Q: The target is a DNA polymerase beta domain protein region from Clostridia.

Target sequence: MSDIKLENYQDIINKVVEELKGLYGDKLRKIVLYGSYAKGTQNEESDIDIAVLVDEDEQVLKDYENKLDEIISEIGYRSFKLISIVDISYQRYMQYKEILPYYKNIENEGIVLYE

Starting binder: SEPEEFAKRFIEILQIGAKLGNKSAIRMYELFETGEANEMLDKMIESKDYESILKKAEKKFLNQ

The predicted pose of the binder on its target:
Amino acid sequence: MSDIKLENYQDIINKVVEELKGLYGDKLRKIVLYGSYAKGTQNEESDIDIAVLVDEDEQVLKDYENKLDEIISEIGYRSFKLISIVDISYQRYMQYKEILPYYKNIENEGIVLYE
Amino acid sequence: SEPEEFAKRFIEILQIGAKLGNKSAIRMYELFETGEANEMLDKMIESKDYESILKKAEKKFLNQ
Repeated sequence: MSDIKLENYQDIINKVVEELKGLYGDKLRKIVLYGSYAKGTQNEESDIDIAVLVDEDEQVLKDYENKLDEIISEIGYRSFKLISIVDISYQRYMQYKEILPYYKNIENEGIVLYE
Repeated sequence: SEPEEFAKRFIEILQIGAKLGNKSAIRMYELFETGEANEMLDKMIESKDYESILKKAEKKFLNQ
């Protein structure tokens, strides 16, 4: 089977959204691009930083870790880009998005990819 | 609520300490900017020992 490459940024984002919808199903609430790509300060070495907000408790999210890692690896292999995806409890994010610096940064600089 | 008020005060102490040049506060605040310290905060909230933790944070991060 030959390698399938994701040739541009938009194809990478579409694949990320598709895979995350498949993984979390009806629990998926939002996908947000943040970091250098959201700010327009990225270079060729920059990670694509993705936060996925999921309607699950933080402890339950640990059960998705292996499948999420598989998605990250597959897209990274196909795109030759470093993809960082962090799943976050939607309720925890909403609770702390004006308090915790990490969540504030996502809220303030993030670009919604799916909602 | 108590967890949000605790978290808000804890972050405020780090911000004040960082502005004062406290190197531990600068480093801890950086770990909150990356999200690496969020699990530690969760443990502090689970303990519910808010007053004791805030007193220790004031001593460590404010250099008073």

A: All structures and binding effects here are model predictions, so experiments might show something different.

Q: Binder A7, in helix 1, rests against target Y96, while binder G35, in helix 3, grazes target Y102. Is A7Y with G35I an upgrade?

A: No, a large predicted downgrade. Y7 still meets target Y96 and I35 reaches target V86, but other contacts shift, with binder K8 losing target I99 and binder I11 losing target L100. The added bulk may reseat the binder. The starting design remains the template.

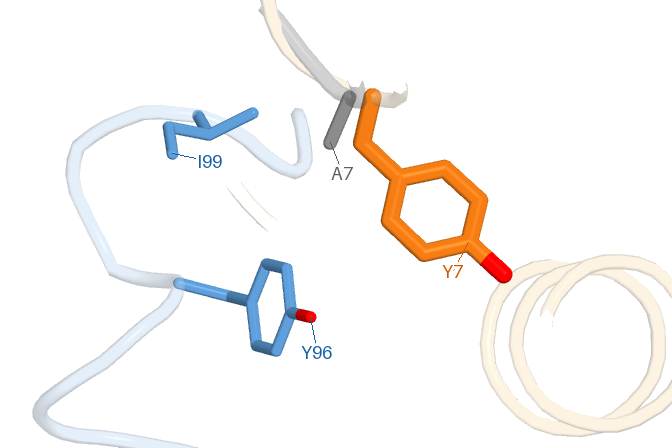
A7Y near target Y96 and I99, with the old side chain gray, the new one orange and target residues blue. Each close-up shows one of several predicted models, with close polar atoms joined by dashes; the text goes by what most predictions agree on, which may be fewer bonds.

Q: Binder T34, in a loop, skims target Y102, and binder D42, in helix 3, forms a salt bridge with target R92. Should T34L with D42P keep, gain or lose binding?

A: It is predicted to lose binding. L34 stays peripheral, and P42 touches target R92 without pairing with its charge. The missing salt bridge, or proline straining the helix, could be responsible.

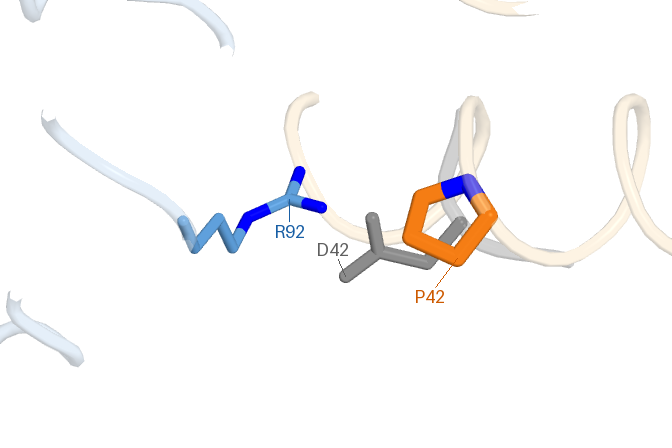
D42P beside target R92.

Q: Binder I11, in helix 1, lies against target L100 and P101. Would I11A help or hurt, combined with A7M at the contact with target Y96?

A: Hurt, badly, in the prediction. No reliable binding pose emerges. Alanine may leave a hydrophobic gap or methionine may crowd the interface, but their effects cannot be separated.

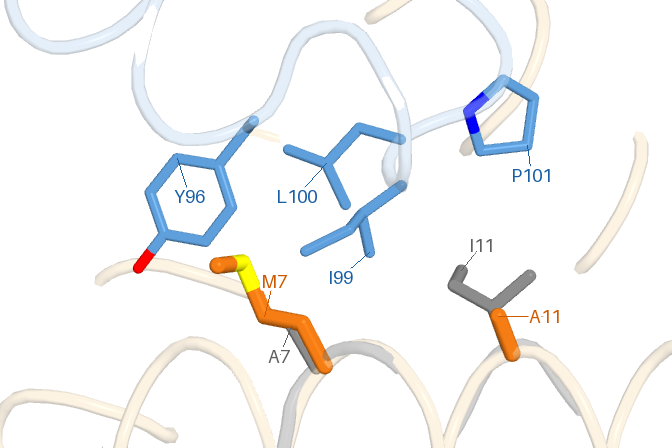
A7M and I11A overlaid on the template's pose, with target Y96, I99, L100 and P101.

Q: Binder E4, in helix 1, hydrogen-bonds to target Q95 and leans on both Q95 and I99. Does E4N improve recognition of the target?

A: No, predicted recognition worsens. N4 keeps the hydrogen bond and the target I99 contact but no longer packs against Q95, and binder A7 loses target Y96. Looser packing is a plausible cause.

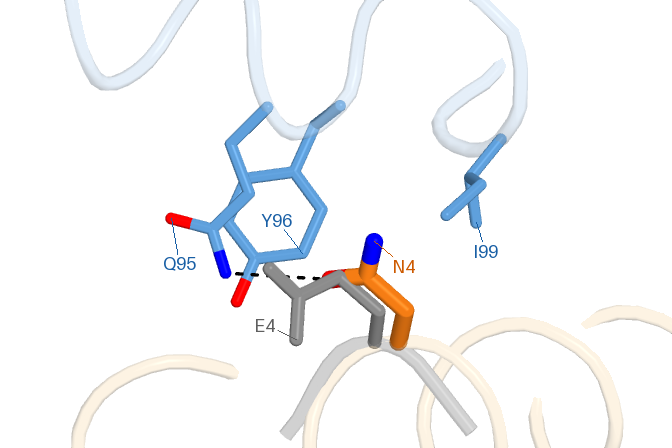
E4N with target Q95, Y96 and I99.

Q: Binder Y29, in helix 2, shares target P101 with binder I11. Which direction does affinity move with I11K and Y29F?

A: Sharply downward, as computed, with no dependable pose. Lysine brings a charge to a hydrophobic contact, which seems costly, though losing the tyrosine hydroxyl could also matter.

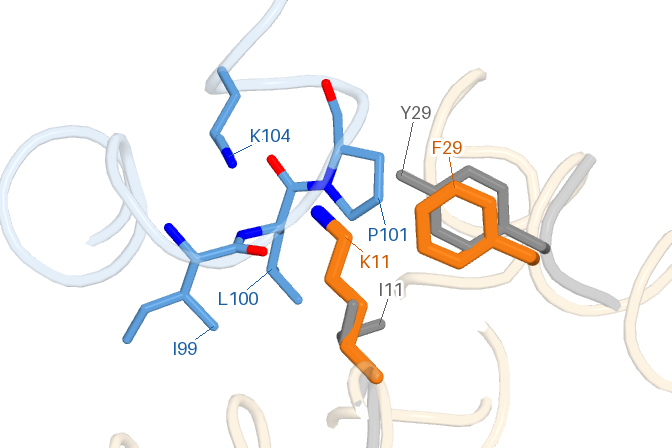
I11K and Y29F overlaid on the template's pose, with target I99, L100, P101 and K104.

Q: Binder K8, in helix 1, lies along target I99, and binder E33, in helix 2, brushes target P101, Y102 and N105. Would binding be better or worse after K8H and E33D?

A: Much worse, the model predicts. D33 gains a hydrogen bond to target N105, but H8 hardly reaches target I99. Lysine's long carbon chain may supply packing that the new bond cannot replace.

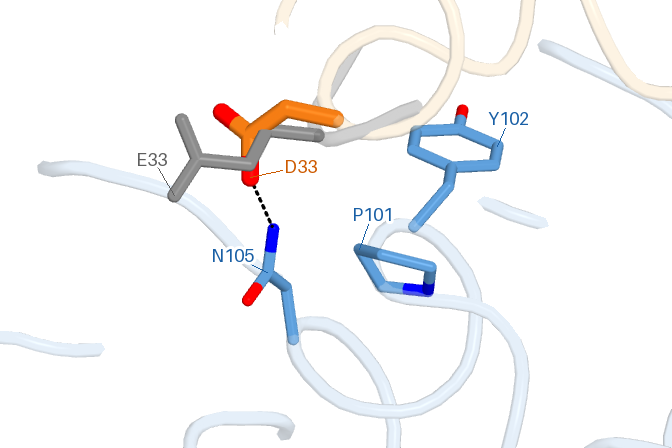
E33D with target P101, Y102 and N105.

Q: Returning to the two binder residues on target P101, is I11Q with Y29M an upgrade?

A: No, a severe downgrade is predicted, and the binder's placement is uncertain. Polar glutamine may suit the hydrophobic surface poorly, and flexible methionine may be a poor substitute for a ring against proline.

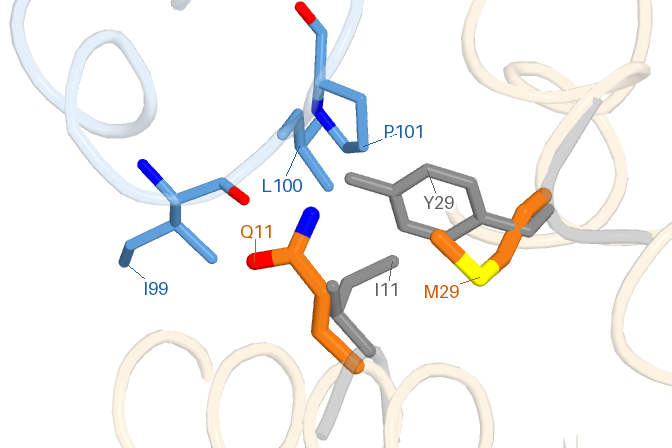
I11Q and Y29M overlaid on the template's pose, with target I99, L100 and P101.

Q: Binder P3, in helix 1, only grazes target Y96, much as binder E33 grazes target P101, Y102 and N105. Is P3G with E33R expected to keep, gain or lose binding?

A: It is expected to lose a great deal. Both new residues stay marginal, and binder E4 gains packing against target Y96, so the contacts do not explain the loss. Glycine might loosen the helix.

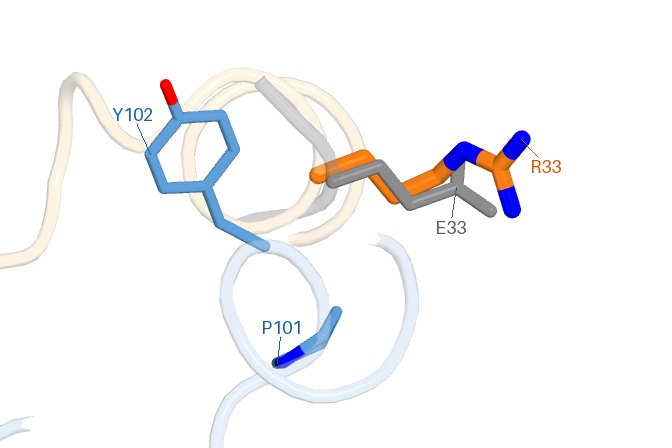
E33R near target P101 and Y102.

Q: In helix 3, binder L41 sits against target L100, beside the salt bridge from binder D42 to target R92. Would L41A with D42Q help or hurt?

A: Hurt considerably, by prediction, leaving no trustworthy pose. Removing hydrophobic bulk and a negative charge together probably weakens this helix's hold.

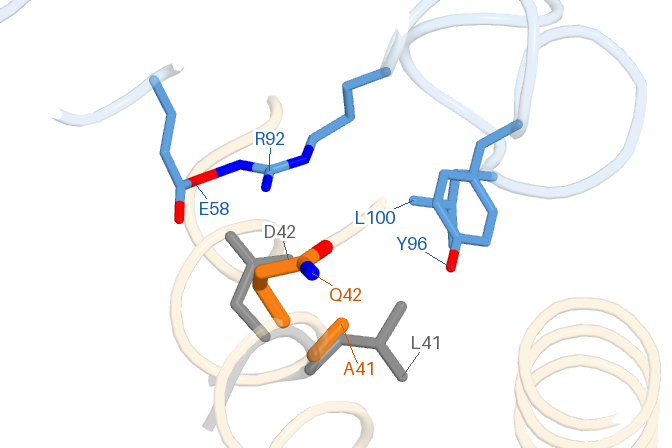
L41A and D42Q with target E58, R92, Y96 and L100.

Q: Binder P3 sits at the fringe of target Y96, while binder E4 engages target Q95 and I99. Does P3W with E4S improve recognition?

A: No, modelled recognition worsens greatly. W3 settles against target Q95 and Y96, but S4 loses the hydrogen bond and scarcely meets I99. Binder A7 also leaves target Y96, and binder N38 loses its backbone hydrogen bond to target R92. These losses apparently outweigh the new packing.

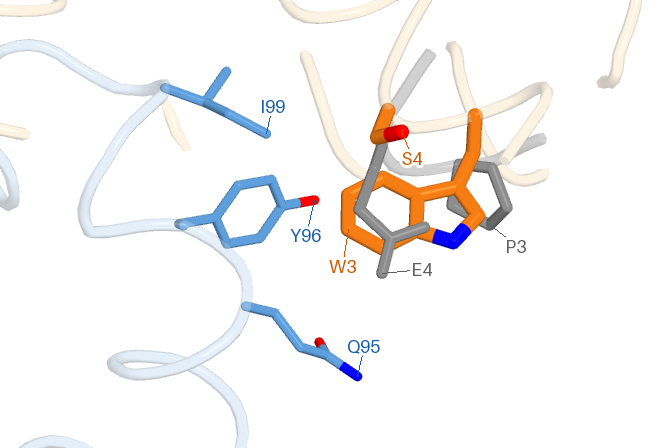
P3W and E4S with target Q95, Y96 and I99.

Q: Binder F32, in helix 2, covers target L100 and P101, and its backbone hydrogen-bonds to that of target Y102. Which way does affinity move with F32Y plus E33K at its lightly engaged neighbor?

A: Steeply downward in the prediction, without a credible pose. The added hydroxyl may be hard to bury, or lysine may be unwelcome, since the variant with arginine at 33 also fares poorly.

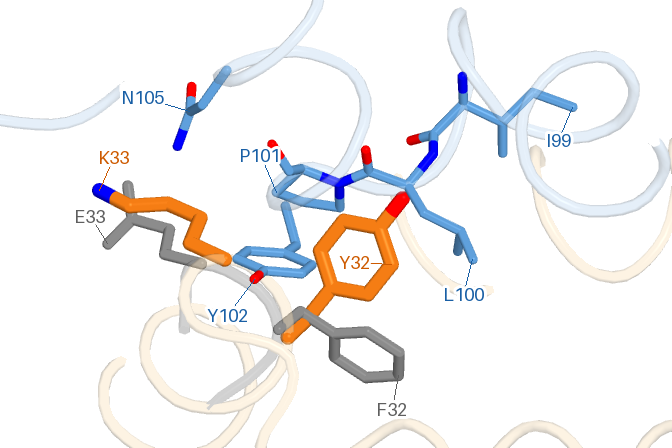
F32Y and E33K overlaid on the template's pose, with target I99, L100, P101, Y102 and N105.

Q: Binder F10, in helix 1, has no lasting contact with the target. Would binding be better or worse after F10Y?

A: Better, according to the model. Y10 makes no consistent contact either, so the interface offers no explanation; an effect within the binder's own fold is possible. F10Y joins the template.

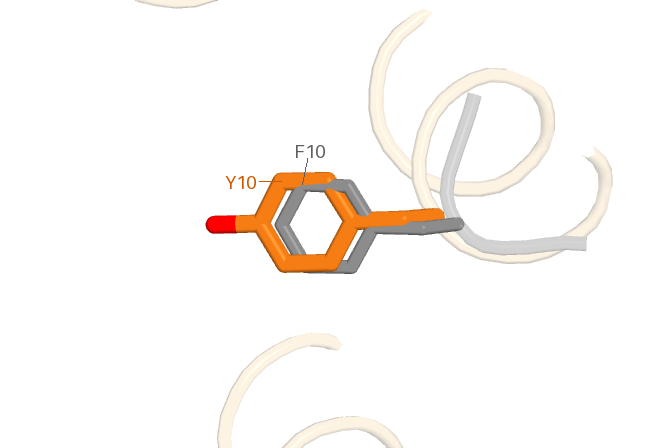
F10Y, with no target residue close enough to draw.

Q: Binder P3 and G35 lightly touch target Y96 and Y102, respectively. Is P3E with G35P an upgrade?

A: Yes, a predicted upgrade. E3 stays peripheral, while P35 nestles against target V86 and Y102. Binder E4, E33 and A37 gain contacts with target Y96, N105 and L100, respectively, although binder I11 loses L100. Proline may add compact packing and stiffen the start of helix 3, but neither mutation is tested alone. Both enter the template.

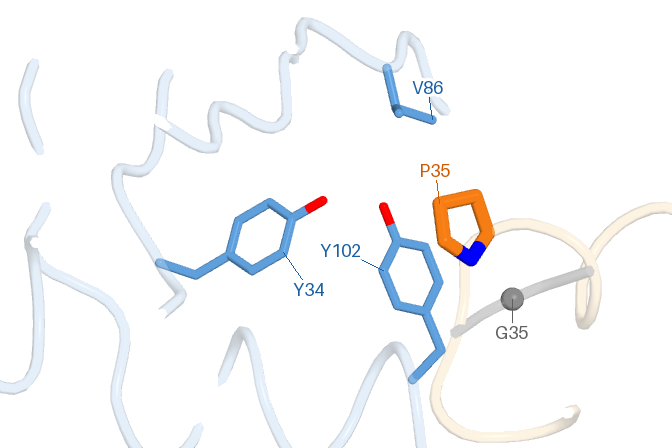
G35P with target Y34, V86 and Y102.

Q: Binder E4 now touches target Q95, Y96 and I99, still hydrogen-bonding to Q95. Should E4I keep, gain or lose binding?

A: It is predicted to keep about the same binding. I4 retains only target Y96, and binder E33 loses its bond to target N105, but binder E3 gains a hydrogen bond to target Y96. The changes may cancel out, and the template keeps E4.

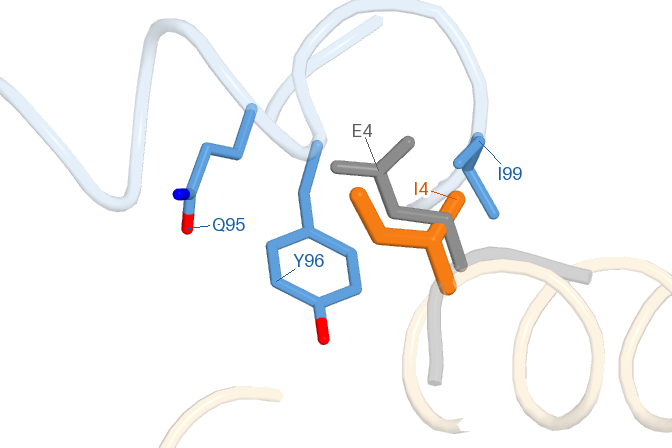
E4I with target Q95, Y96 and I99.

Q: Would that same E4I help or hurt together with F32W, where the binder's phenylalanine covers target L100 and P101?

A: Help, the prediction says. I4 again meets target Y96, and W32 preserves both packing contacts and the backbone bond to target Y102, though binder A37 loses target L100. Since E4I alone is neutral, the larger ring probably provides the gain, perhaps by covering the patch more fully, though it may depend on I4. Both mutations join the template.

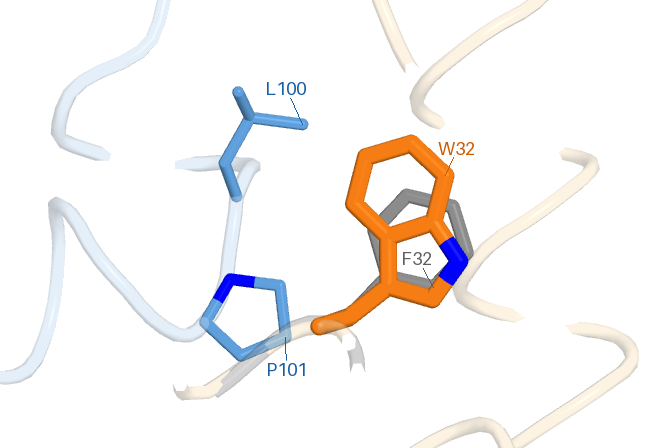
F32W against target L100 and P101.

Q: Binder I11 now contacts only target P101. Does I11G improve recognition?

A: No, predicted recognition becomes far worse. G11 has no stable target contact, although binder L41 regains target L100. Glycine removes the hydrophobic side chain and may also destabilize helix 1, so the template keeps I11.

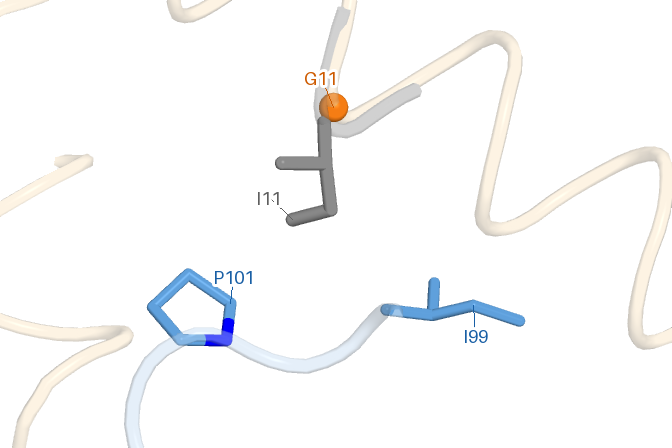
I11G near target I99 and P101.

Q: Which design comes out best overall?

A: The one carrying P3E, E4I, F10Y, F32W and G35P, which has a confidently modelled interface and is predicted to bind far better than the start.

Its sequence: SEEIEFAKRYIEILQIGAKLGNKSAIRMYELWETPEANEMLDKMIESKDYESILKKAEKKFLNQ

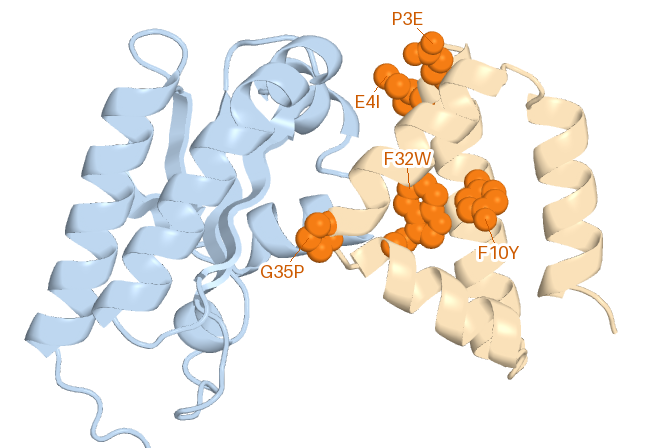
The final complex, with the target pale blue, the binder pale orange and side chains that differ from the start as orange spheres.

Q: What does this target want from a binder?

A: The predictions favor hydrophobic coverage of target I99, L100 and P101. On the binder, that means lysine's long chain at 8, isoleucine at 11, tyrosine at 29 and tryptophan at 32, whose backbone bonds to target Y102. They also favor a small A7 against target Y96, a compact P35 against target V86 and Y102, and a hydrophobic L41 and acidic D42 at target R92. Binder position 4 accepts glutamate or isoleucine, and Y10 helps without steady contact.

They disfavor tiny or polar residues at binder position 11, bulk at 7, short polar residues at 4, positive charge at 33 and loss of the acid at 42. Most of these warnings come from paired mutations, so the individual blame is uncertain; only I11G and E4N are isolated.